Design review: a nanobody against ATP11 of Theileria annulata

The surface covered here belongs to ATP11, a protein from the parasite Theileria annulata, and the chain shown may be a single domain of it. It is mostly helical, with a short stretch of strand along one side and a loop near the chain's end. The binder is a nanobody, a single antibody domain that reaches its target mainly through three loops, CDR1, CDR2 and CDR3. Both the complexes and the verdicts on binding below come from computation, by modelling each structure and scoring its interface; nothing has been measured in a laboratory. Both chains are numbered sequentially from their first residue, so the nanobody numbers follow no antibody scheme.

Target, ATP11: MLLSGIRYSLNNIKLNDIMKLQLLKKLSSKDIIEIWKSKNNEKIYSTVMNSEKYMKIKTNSKICKNFIIPIKFNENYYNIFLQFNEKIILFTSLDYIHKFGIKNTNPIIYMTFYDELVKTHDLILLRTNILNNHLNKLQVINLIENTLKFYLDFNLFQWVKLFNLNPKQFNYKQYLNQNKHIFNI

Starting nanobody: QVQLQESGGGLVQAGGSLRLSCAASGRTFSLGAMGWFRQAPGKEREFVAAITRILGTTYDADSVKGRFAISRDNAKNTVYLQMNSLKPEDTAVYYCAAVEGFYSPDTLRRADYWGQGTQVTVSS

Computed backbone of the complex, before any changes:
């Protein structure tokens, strides 16, 4: 769907699309985590989360689907625009949206939440796919850490709410200045 | 605004194991990562291991890979360093460090918060 969102076409949205779910359900959480994390490479970052954090993110992202996170790049920084779409977070450069328009902007990174094991194992599997070379893996991990921090922490989430629910009151300069220590700017 | 307290150091024979703890208190919500450095007498402080707060991504120095494992307990705001197969060369003061925001080896080395250190001595 392209209405007010980043254009994307993604496969492997369900866990069973990429692994044999019925076999995974027979394994312990420890074994599942080990198998899941073994699939990391330069373009794929696989990790896990418990249900408490996932449910908070899920609740908050239903209300607040969009946000921006600045990333330091060399001596400068630029903003990453992110959008939640169901169990996926899409990331792209805000500069690309401004330059090419949202309909002509593909994601540079996306992350998928797989929650099929939440009831049996209290386990959510996360997979981040890096689609180009704009950010290295360390920068991608930090982008995701900060994104989730803003959706999990009560005080930081007020910035996300302001951005989504009261955008006229969102002051980017104030946002950046008050959170410099988080963004390392 | 964040205080770090290490514990668990001591004397251990080569081949043995030891578990270090670092408890964080104060305004811990802003932390992005925590980790361990060590400093042997006459040497520069060296990176040992780190873990990110939300996703639990771990990073290990090559010198300890396979022997040391960092982990965390978010409910207690505590990170642990499990040290196995200890060698006399692991003898050092081990320091806990924490950084707000962006994690990298450079940012953790220049971390905003440090513990007082705990001595680990490995006898041959």
């Amino acid at each position: 769907m392209l209405l007010s969102g980043i254009r994307y076409s993604l496969n492997n949205i369900k866990l069973n699309d990429i692994m044999k779910l019925q076999l995974l359900k027979k394994l312990s959480s420890k074994d599942i985590i080990e198998i899941w994390k073994s699939k990391n490479n330069e373009k794929i970052y696989s990790t896990v989360m418990n249900s408490e954090k996932y449910m908070k993110i899920k609740t908050n992202s239903k209300i607040c689907k969009n946000f921006i996170i600045p990333i330091k790049f060399n001596e400068n920084y630029y903003n990453i625009f992110l959008q939640f779409n169901e169990k996926i977070i899409l990331f792209t450069s805000l500069d690309y949206i401004h330059k090419f328009g949202i309909k002509n902007t593909n994601p540079i990174i996306y992350m998928t939440f797989y929650d099929e094991l939440v009831k049996t194992h209290d386990l959510i599997l996360l997979r981040t796919n890096i689609l180009n070379n704009h950010l290295n893996k360390l920068q991608v991990i930090n982008l995701i850490e900060n994104t989730l921090k803003f959706y999990l922490d009560f005080n930081l989430f007020q910035w996300v709410k302001l951005f989504n629910l009261n955008p006229k009151q969102f002051n980017y300069k104030q946002y950046l200045n008050q959170n410099k220590h988080i963004f390392n700017i | 605004q964040v205080q770090l307290q290490e514990s668990g150091g001591g004397l251990v024979q080569a081949g043995g194991s030891l578990r270090l703890s670092c408890a964080a208190s104060g305004r811990t919500f802003s932390l992005g990562a925590m980790g361990w450095f060590r400093q042997a007498p006459g040497k520069e402080r060296e990176f040992v291991a780190a873990i990110t707060r939300i996703l639990g991504t771990t990073y290990d120095a090559d010198s300890v890979k396979g022997r040391f494992a960092i982990s965390r307990d978010n409910a207690k705001n505590t990170v642990y360093l499990q040290m196995n197969s200890l060698k006399p060369e692991d003898t050092a003061v081990y320091y806990c460090a924490a950084v707000e925001g962006f994690y990298s080896p450079d940012t953790l080395r220049r971390a905003d918060y440090w513990g007082q250190g705990t001595q680990v001595t490995v006898s041959s």

In the starting model, CDR2 lies across target residues Y45, T47, I141, I144, E145, L148, K149 and L152, a mix of greasy side chains and charged or polar ones. The binder's I54 and L55 supply the hydrophobic contacts, while T52 and T57 hydrogen-bond to E145 and Y45. CDR3 reaches the target's N142, H181 and N184, and CDR1 touches K149 and D153. Each design below is compared with the working design, meaning the best one so far.

1. F102->Y changes a CDR3 residue whose ring rests against the target's Q139, N142 and N184. The mutation is predicted to be detrimental to binding relative to the working design, which stays as it was. The model gives no reliable placement for Y102, so its contacts can't be read. Tyrosine adds a hydroxyl but keeps the bulky ring, and the likely inference is that this one polar group doesn't make the ring suit a patch of polar side chains.

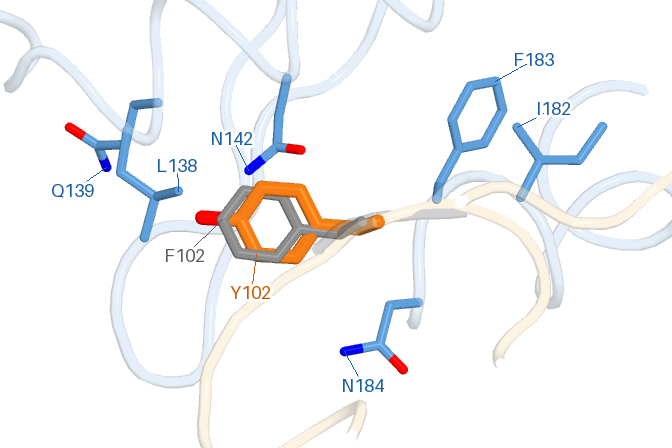
F102->Y in CDR3, with the old side chain in gray, the new one in orange and target residues including Q139, N142 and N184 in blue. Dashes in these pictures mark polar contacts in a single prediction; the text counts only contacts that most of the models share.

2. F102->S acts at the same position, replacing the ring that lies on Q139, N142 and N184 with a small polar side chain. Against the target, this variant is predicted to perform far better than the working design, and S102 is carried forward. S102 sits against N142, hydrogen-bonds to N146 and makes a backbone hydrogen bond to N184. The gain comes even though S30 and L31 in CDR1 lose their backbone hydrogen bonds to K149. A probable reason is that serine is small and polar enough to pair with the asparagines here.

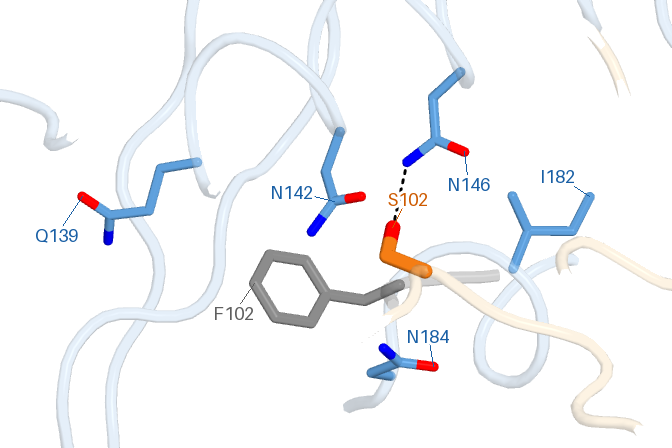
F102->S in CDR3, beside the target's N142, N146 and N184.

3. G56->D + T107->R changes one residue in CDR2 and one in CDR3. G56 comes only marginally near the target's E145, and T107 rests on N184. Computed verdict: a better binder than the working design, so D56 and R107 are both kept. D56 still has only slight contact with E145, and R107 still lies on N184. Nearby, L55 gains L126 and gives up I144 and E145. D56 brings a negative charge near another one, so charge offers no obvious explanation there. The contacts don't show which mutation helps, and the two were not tested apart.

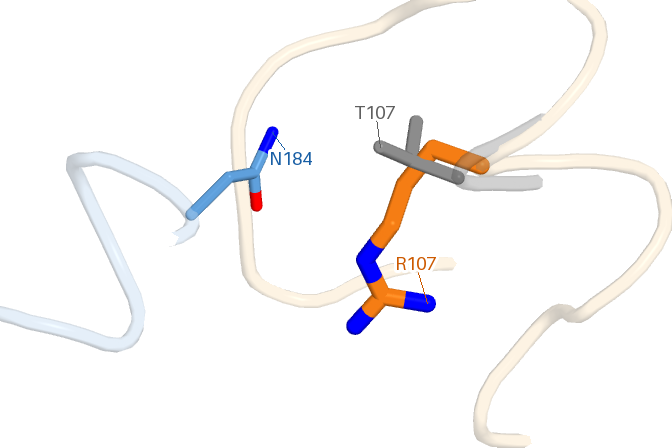
T107->R in CDR3, next to the target's N184.

4. G32->N + T57->I + Y103->H touches all three loops. G32 only grazes K149. T57 hydrogen-bonds to Y45 and leans on I141. Y103 covers L138 and makes a backbone hydrogen bond to N142. The combination is likely, by prediction, to be strongly detrimental to binding relative to the working design, and none of it is kept. N32 does gain a hydrogen bond to K149, and H103 contacts I141 and hydrogen-bonds to N142. But I57 has only hydrophobic contact with Y45 and I141, H103 no longer covers L138, and L55 loses Y45 and L126. One plausible factor is that isoleucine cannot replace threonine's side-chain hydrogen bond, though three mutations arrived together and none can be blamed alone.

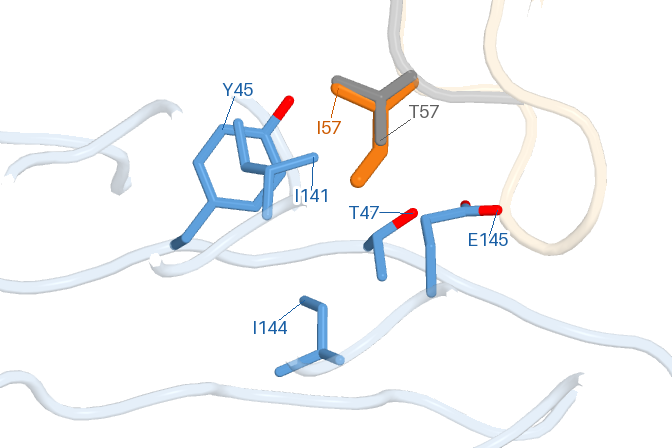
T57->I in CDR2, facing the target's Y45 and I141.

5. S102->F + R107->T puts the starting residues back at two CDR3 positions. S102 contacts N142, and its side chain hydrogen-bonds to N146 and to the backbone of I182, with a further backbone hydrogen bond to N184. R107 rests on N184. Against the target, the variant is predicted to perform far worse than the working design, which is unchanged. F102 retains only a backbone hydrogen bond to N142, T107 has little contact with N184, and Y103 loses both L138 and N142. F29 and S30 in CDR1 regain contacts with D153 and K149, evidently without making up the difference. The likely cost is serine's polar network, which phenylalanine's side chain cannot form, but the share due to R107 remains open.

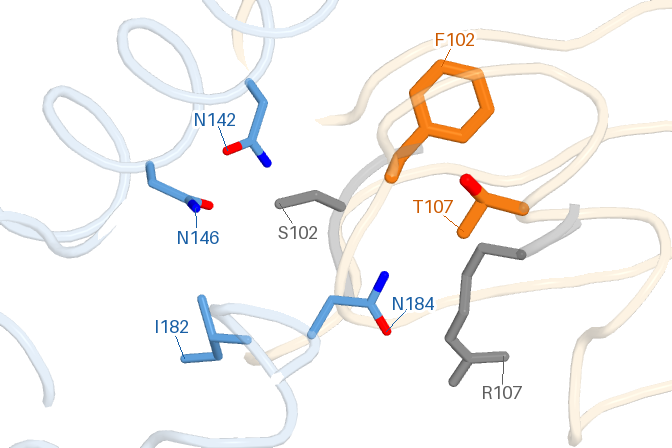
S102->F + R107->T in CDR3, with the target's N142, N146, I182 and N184.

6. I54->L + L55->F + Y103->F alters the hydrophobic center of CDR2 and one CDR3 ring. I54 lies on E145, L148, K149 and L152, with backbone hydrogen bonds to K53 and E145. L55 reaches Y45, T47, M49, L126 and L148, and its backbone bonds to E145. Y103 covers L138. Predicted outcome: a much worse binder than the working design, so all three are dropped. No trustworthy pose emerges for the new side chains. Phenylalanine is larger than leucine and may crowd the site at 55, but the combination doesn't isolate that effect.

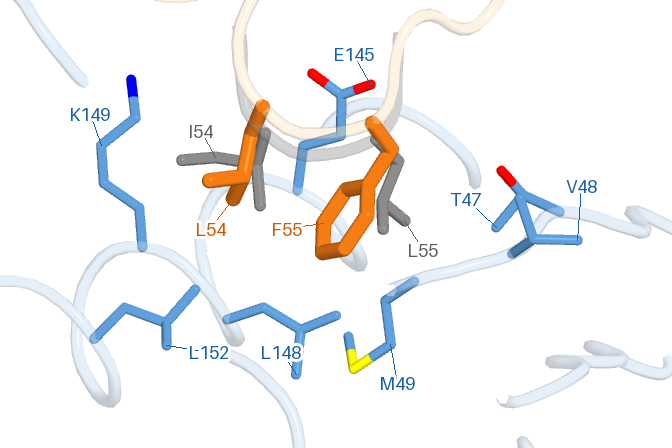
I54->L + L55->F in CDR2, near the target's T47, M49, L148 and L152.

7. L55->Y + Y59->E + R107->K changes two CDR2 positions and one in CDR3. L55 fills the space among Y45, T47, M49, L126 and L148, Y59 lies against L138, and R107 touches N184. The set is predicted to be strongly detrimental to binding relative to the working design, which carries on without it. The modelled placement is too uncertain to assign new contacts. Part of the problem may be E59, which would offer a charge to the hydrophobic L138 where a ring had been, but Y55 and K107 changed at the same time.

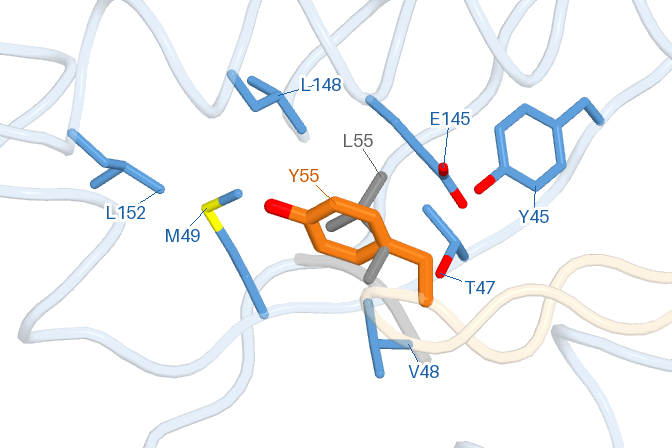
L55->Y in CDR2, among the target's Y45, T47, M49 and L148.

8. G32->L + Y59->I pairs a CDR1 residue that only brushes K149 with the CDR2 tyrosine that covers L138. Against the target, this variant is predicted to perform worse than the working design, and neither mutation is retained. Neither L32 nor I59 holds a lasting contact. T57 gains contact with Y45, but G101 loses a backbone hydrogen bond to H181, S102 loses its backbone bond to N184, and R107 moves off N184. Isoleucine is hydrophobic like L138 but lacks the broad tyrosine ring, which may be why that contact disappears; the part played by L32 is unresolved.

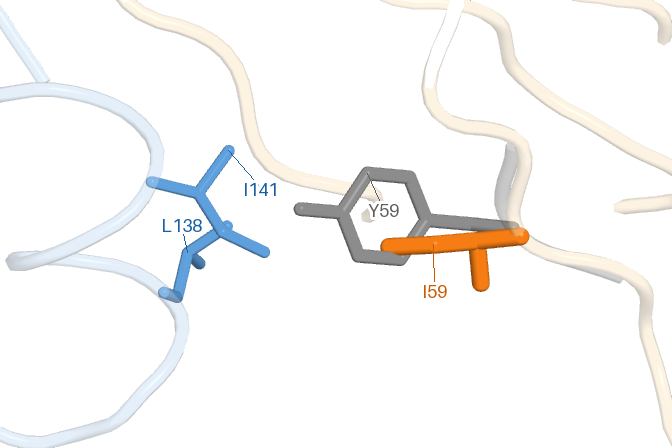
Y59->I in CDR2, beside the target's L138 and I141.

9. R53->G + V99->T + E100->R covers one CDR2 and two CDR3 positions. R53 is marginally near both K53 and E145, V99 has no lasting contact, and E100 lies at the fringe of K149, H181 and I182. Modelled result: a better binder than the working design, and all three mutations are carried forward. G53 makes a backbone hydrogen bond to E145. R100 rests on H181 and makes a backbone hydrogen bond to K149, while T99 still touches nothing steadily. G101 loses its backbone bond to H181. Charge alone doesn't explain the gain, since R100 is positive and sits near the positive K149, and the three contributions can't be separated.

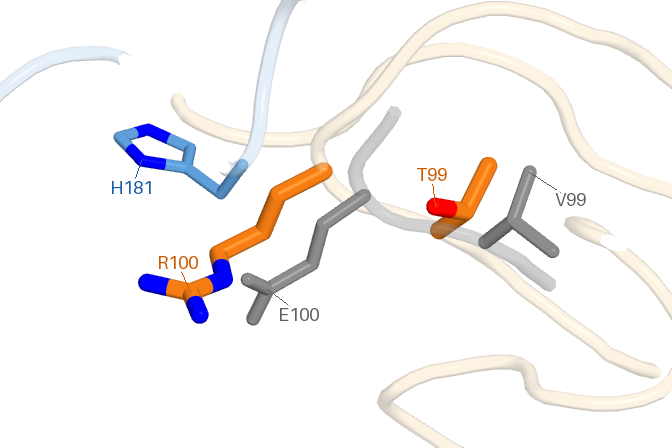
V99->T + E100->R in CDR3, with the target's H181.

10. Y59->F + G101->L removes a hydroxyl in CDR2 and adds a side chain in CDR3. Y59 lies on L138, and G101 barely reaches H181 and I182. The pair is likely, according to the prediction, to be detrimental to binding relative to the working design, so Y59 and G101 remain. The new residues actually touch more: F59 covers L138 and I141, and L101 meets H181 and N184. Elsewhere L55 loses Y45 and R100 loses its backbone bond to K149. Leucine's added bulk may disturb its neighbor R100, though F59 could also contribute.

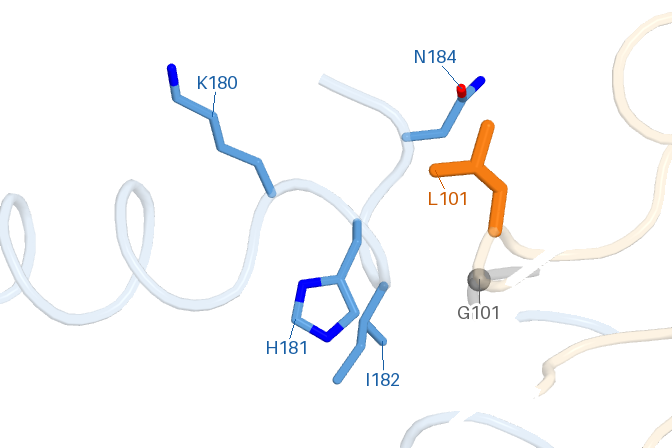
G101->L in CDR3, near the target's H181 and N184.

11. I54->L + S102->Y changes a hydrophobic CDR2 residue and the CDR3 serine. I54 covers E145, L148, K149 and L152, with backbone bonds to K53 and E145. S102 lies on N142 and hydrogen-bonds to N146 and I182. Against the target, the variant is predicted to perform far worse than the working design, which stands. L54 keeps L148, K149 and L152 but loses the backbone bond to K53. Y102 contacts N142 and N184 without the bonds to N146 or I182, and the backbone bonds of G53 and R100 also go. The lost polar contacts at 102 are a reasonable suspect, with L54 not excluded.

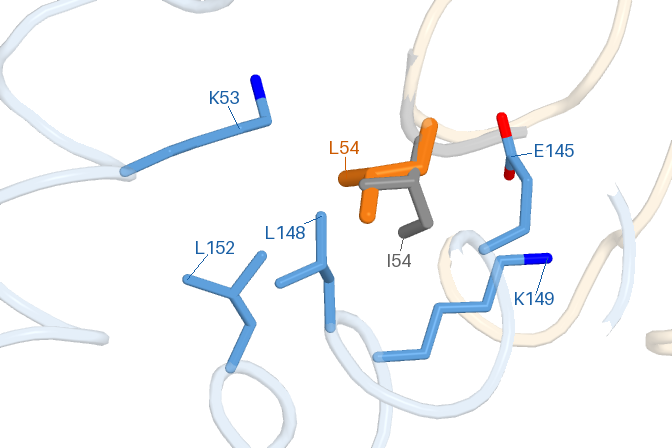
I54->L in CDR2, over the target's K53, L148, K149 and L152.

12. L55->S is a single mutation at the CDR2 leucine that contacts Y45, T47, M49, L126 and L148 and makes a backbone bond to E145. Prediction: a far worse binder than the working design, so L55 stays. S55 hydrogen-bonds to Y45 and E145 and makes backbone bonds to T47 and E145, yet its contacts with M49, L126 and L148 are gone. Here the likely reason is fairly direct: a small polar side chain cannot replace leucine's hydrophobic contact, and the extra hydrogen bonds don't appear to compensate.

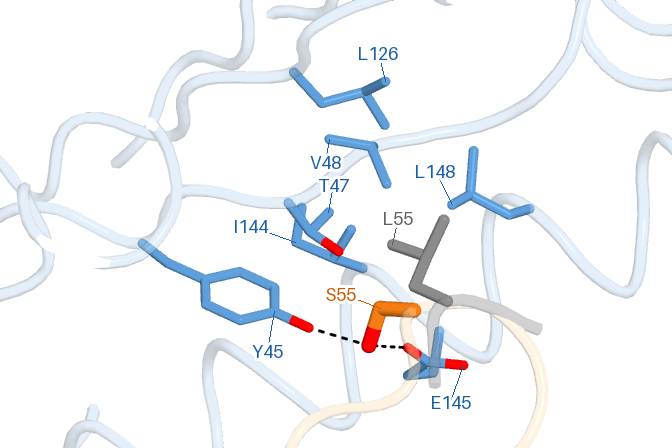
L55->S in CDR2, with the target's Y45, T47, L126, E145 and L148.

13. L55->I tests the same leucine, with the same contacts, against a hydrophobic side chain of equal size but different branching. It is predicted to be detrimental to binding relative to the working design, and it is not adopted. I55 touches Y45, T47, I144 and E145 but misses M49, L126 and L148, while I54 loses its backbone bond to K53. Hydrophobicity alone seems insufficient; the side chain's shape probably matters too.

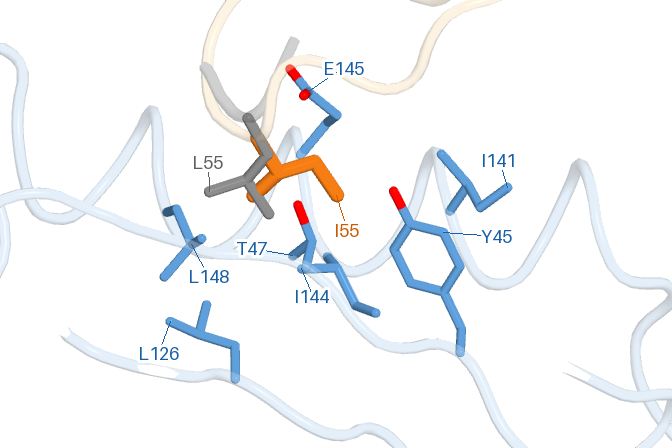
L55->I in CDR2, around the target's Y45, T47, L126, I144 and L148.

14. I54->M + L55->W replaces both neighboring hydrophobic residues in CDR2. I54 spans E145, L148, K149 and L152, and L55 reaches Y45, T47, M49, L126 and L148. Against the target, this variant is predicted to perform far worse than the working design, which goes forward unaltered. Its pose is not dependable enough to list contacts. Tryptophan's much greater bulk at 55 is a likely difficulty, but M54 came with it.

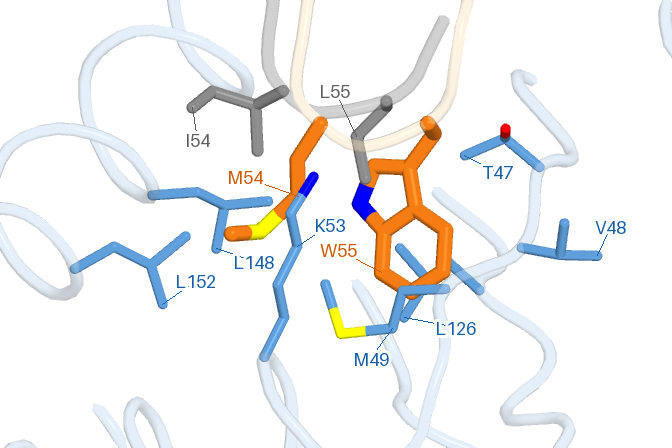
I54->M + L55->W in CDR2, laid onto the earlier design's pose, near the target's T47, M49, L126, L148 and L152.

15. S104->F introduces a ring in CDR3 where serine lies just within reach of L138 and I185. Computed result: a worse binder than the working design, so S104 is kept. F104 finds no lasting hold on the target. Meanwhile L55 loses Y45, S102 loses its side-chain bond to the backbone of I182, and Y103 loses its backbone bond to N142. The large ring may be disturbing neighboring contacts without earning any of its own.

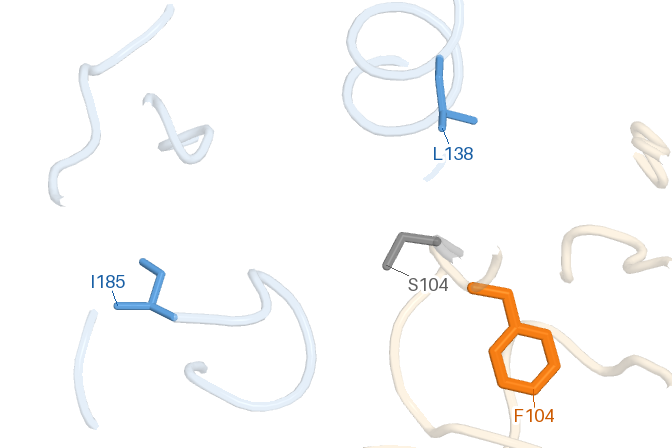
S104->F in CDR3, near the target's L138 and I185.

16. T52->V replaces a CDR2 threonine that rests on E145 and hydrogen-bonds to it. The mutation is predicted to be strongly detrimental to binding relative to the working design, and T52 remains. The variant's interface isn't modelled with confidence. Valine is close to threonine in size but has no hydroxyl, so the missing hydrogen bond to E145 is the simplest explanation.

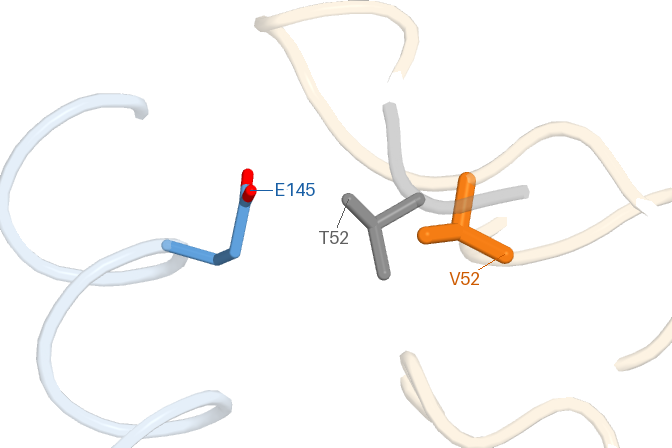
T52->V in CDR2, facing the target's E145.

17. L55->I + S104->A combines the earlier isoleucine with a smaller residue at 104. L55 has the contacts with Y45, T47, M49, L126 and L148 described above, and S104 only skirts L138 and I185. Against the target, the pair is predicted to perform far worse than the working design, and neither is kept. I55 again misses M49, L126 and L148, A104 has no steady contact, and backbone bonds from G53 and I54 disappear along with S102's side-chain bond to I182. L55->I alone had a smaller predicted penalty, so losing the serine may add to the harm, though its few contacts don't explain how.

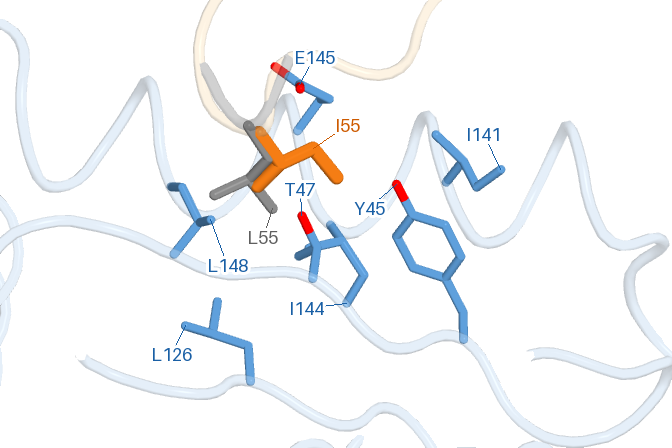
L55->I in CDR2, around the target's Y45, T47, L126, I144 and L148.

The best design overall is therefore the working design left by design 9. It carries R53->G, G56->D, V99->T, E100->R, F102->S and T107->R, and is predicted to bind far better than the starting nanobody.

Best design: QVQLQESGGGLVQAGGSLRLSCAASGRTFSLGAMGWFRQAPGKEREFVAAITGILDTTYDADSVKGRFAISRDNAKNTVYLQMNSLKPEDTAVYYCAATRGSYSPDRLRRADYWGQGTQVTVSS

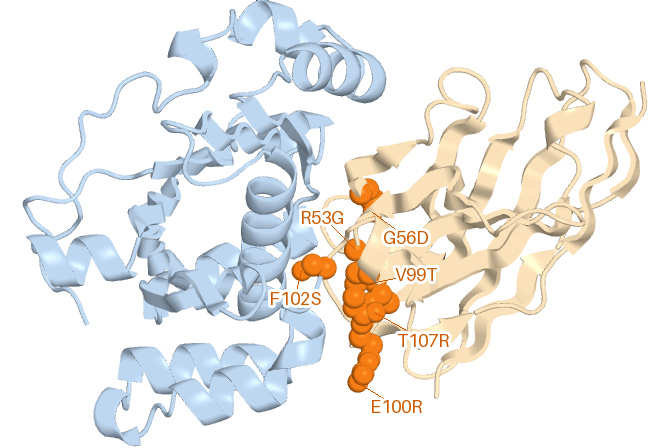
The whole final complex, with the target in pale blue, the nanobody in pale orange and the side chains that differ from the start as orange spheres.

What this target wants from a binder, as far as the predictions show, is a hydrophobic center flanked by well-placed polar groups. At 55, beside the target's Y45, T47, M49, L126 and L148, they favor leucine: isoleucine and serine each fare worse alone, and the aromatic replacements fare badly in combinations. I54, over L148, K149 and L152, also looks worth keeping, though leucine and methionine were tried there only alongside other mutations. T52 should keep its hydrogen bond to E145, since valine alone is predicted to be much worse.

At 102, among N142, N146 and I182, the predictions favor a small polar side chain. Serine alone brings a large predicted gain, tyrosine alone does worse than the original phenylalanine, and both rings do badly in combinations that replace the serine. Next to it, S104 is better left alone than given a ring.

Other advice is more tentative. Y59 and Y103, both against L138, and T57, bonded to Y45, are sensible to retain, but their replacements always came with other changes. R100 and R107 belong to favorable combinations without proven credit of their own. The main things to avoid are bulk at 55, 102 and 104, and trading a hydrophobic contact for hydrogen bonds at 55. A longer list of contacts is not a reliable guide either, as Y59->F + G101->L shows.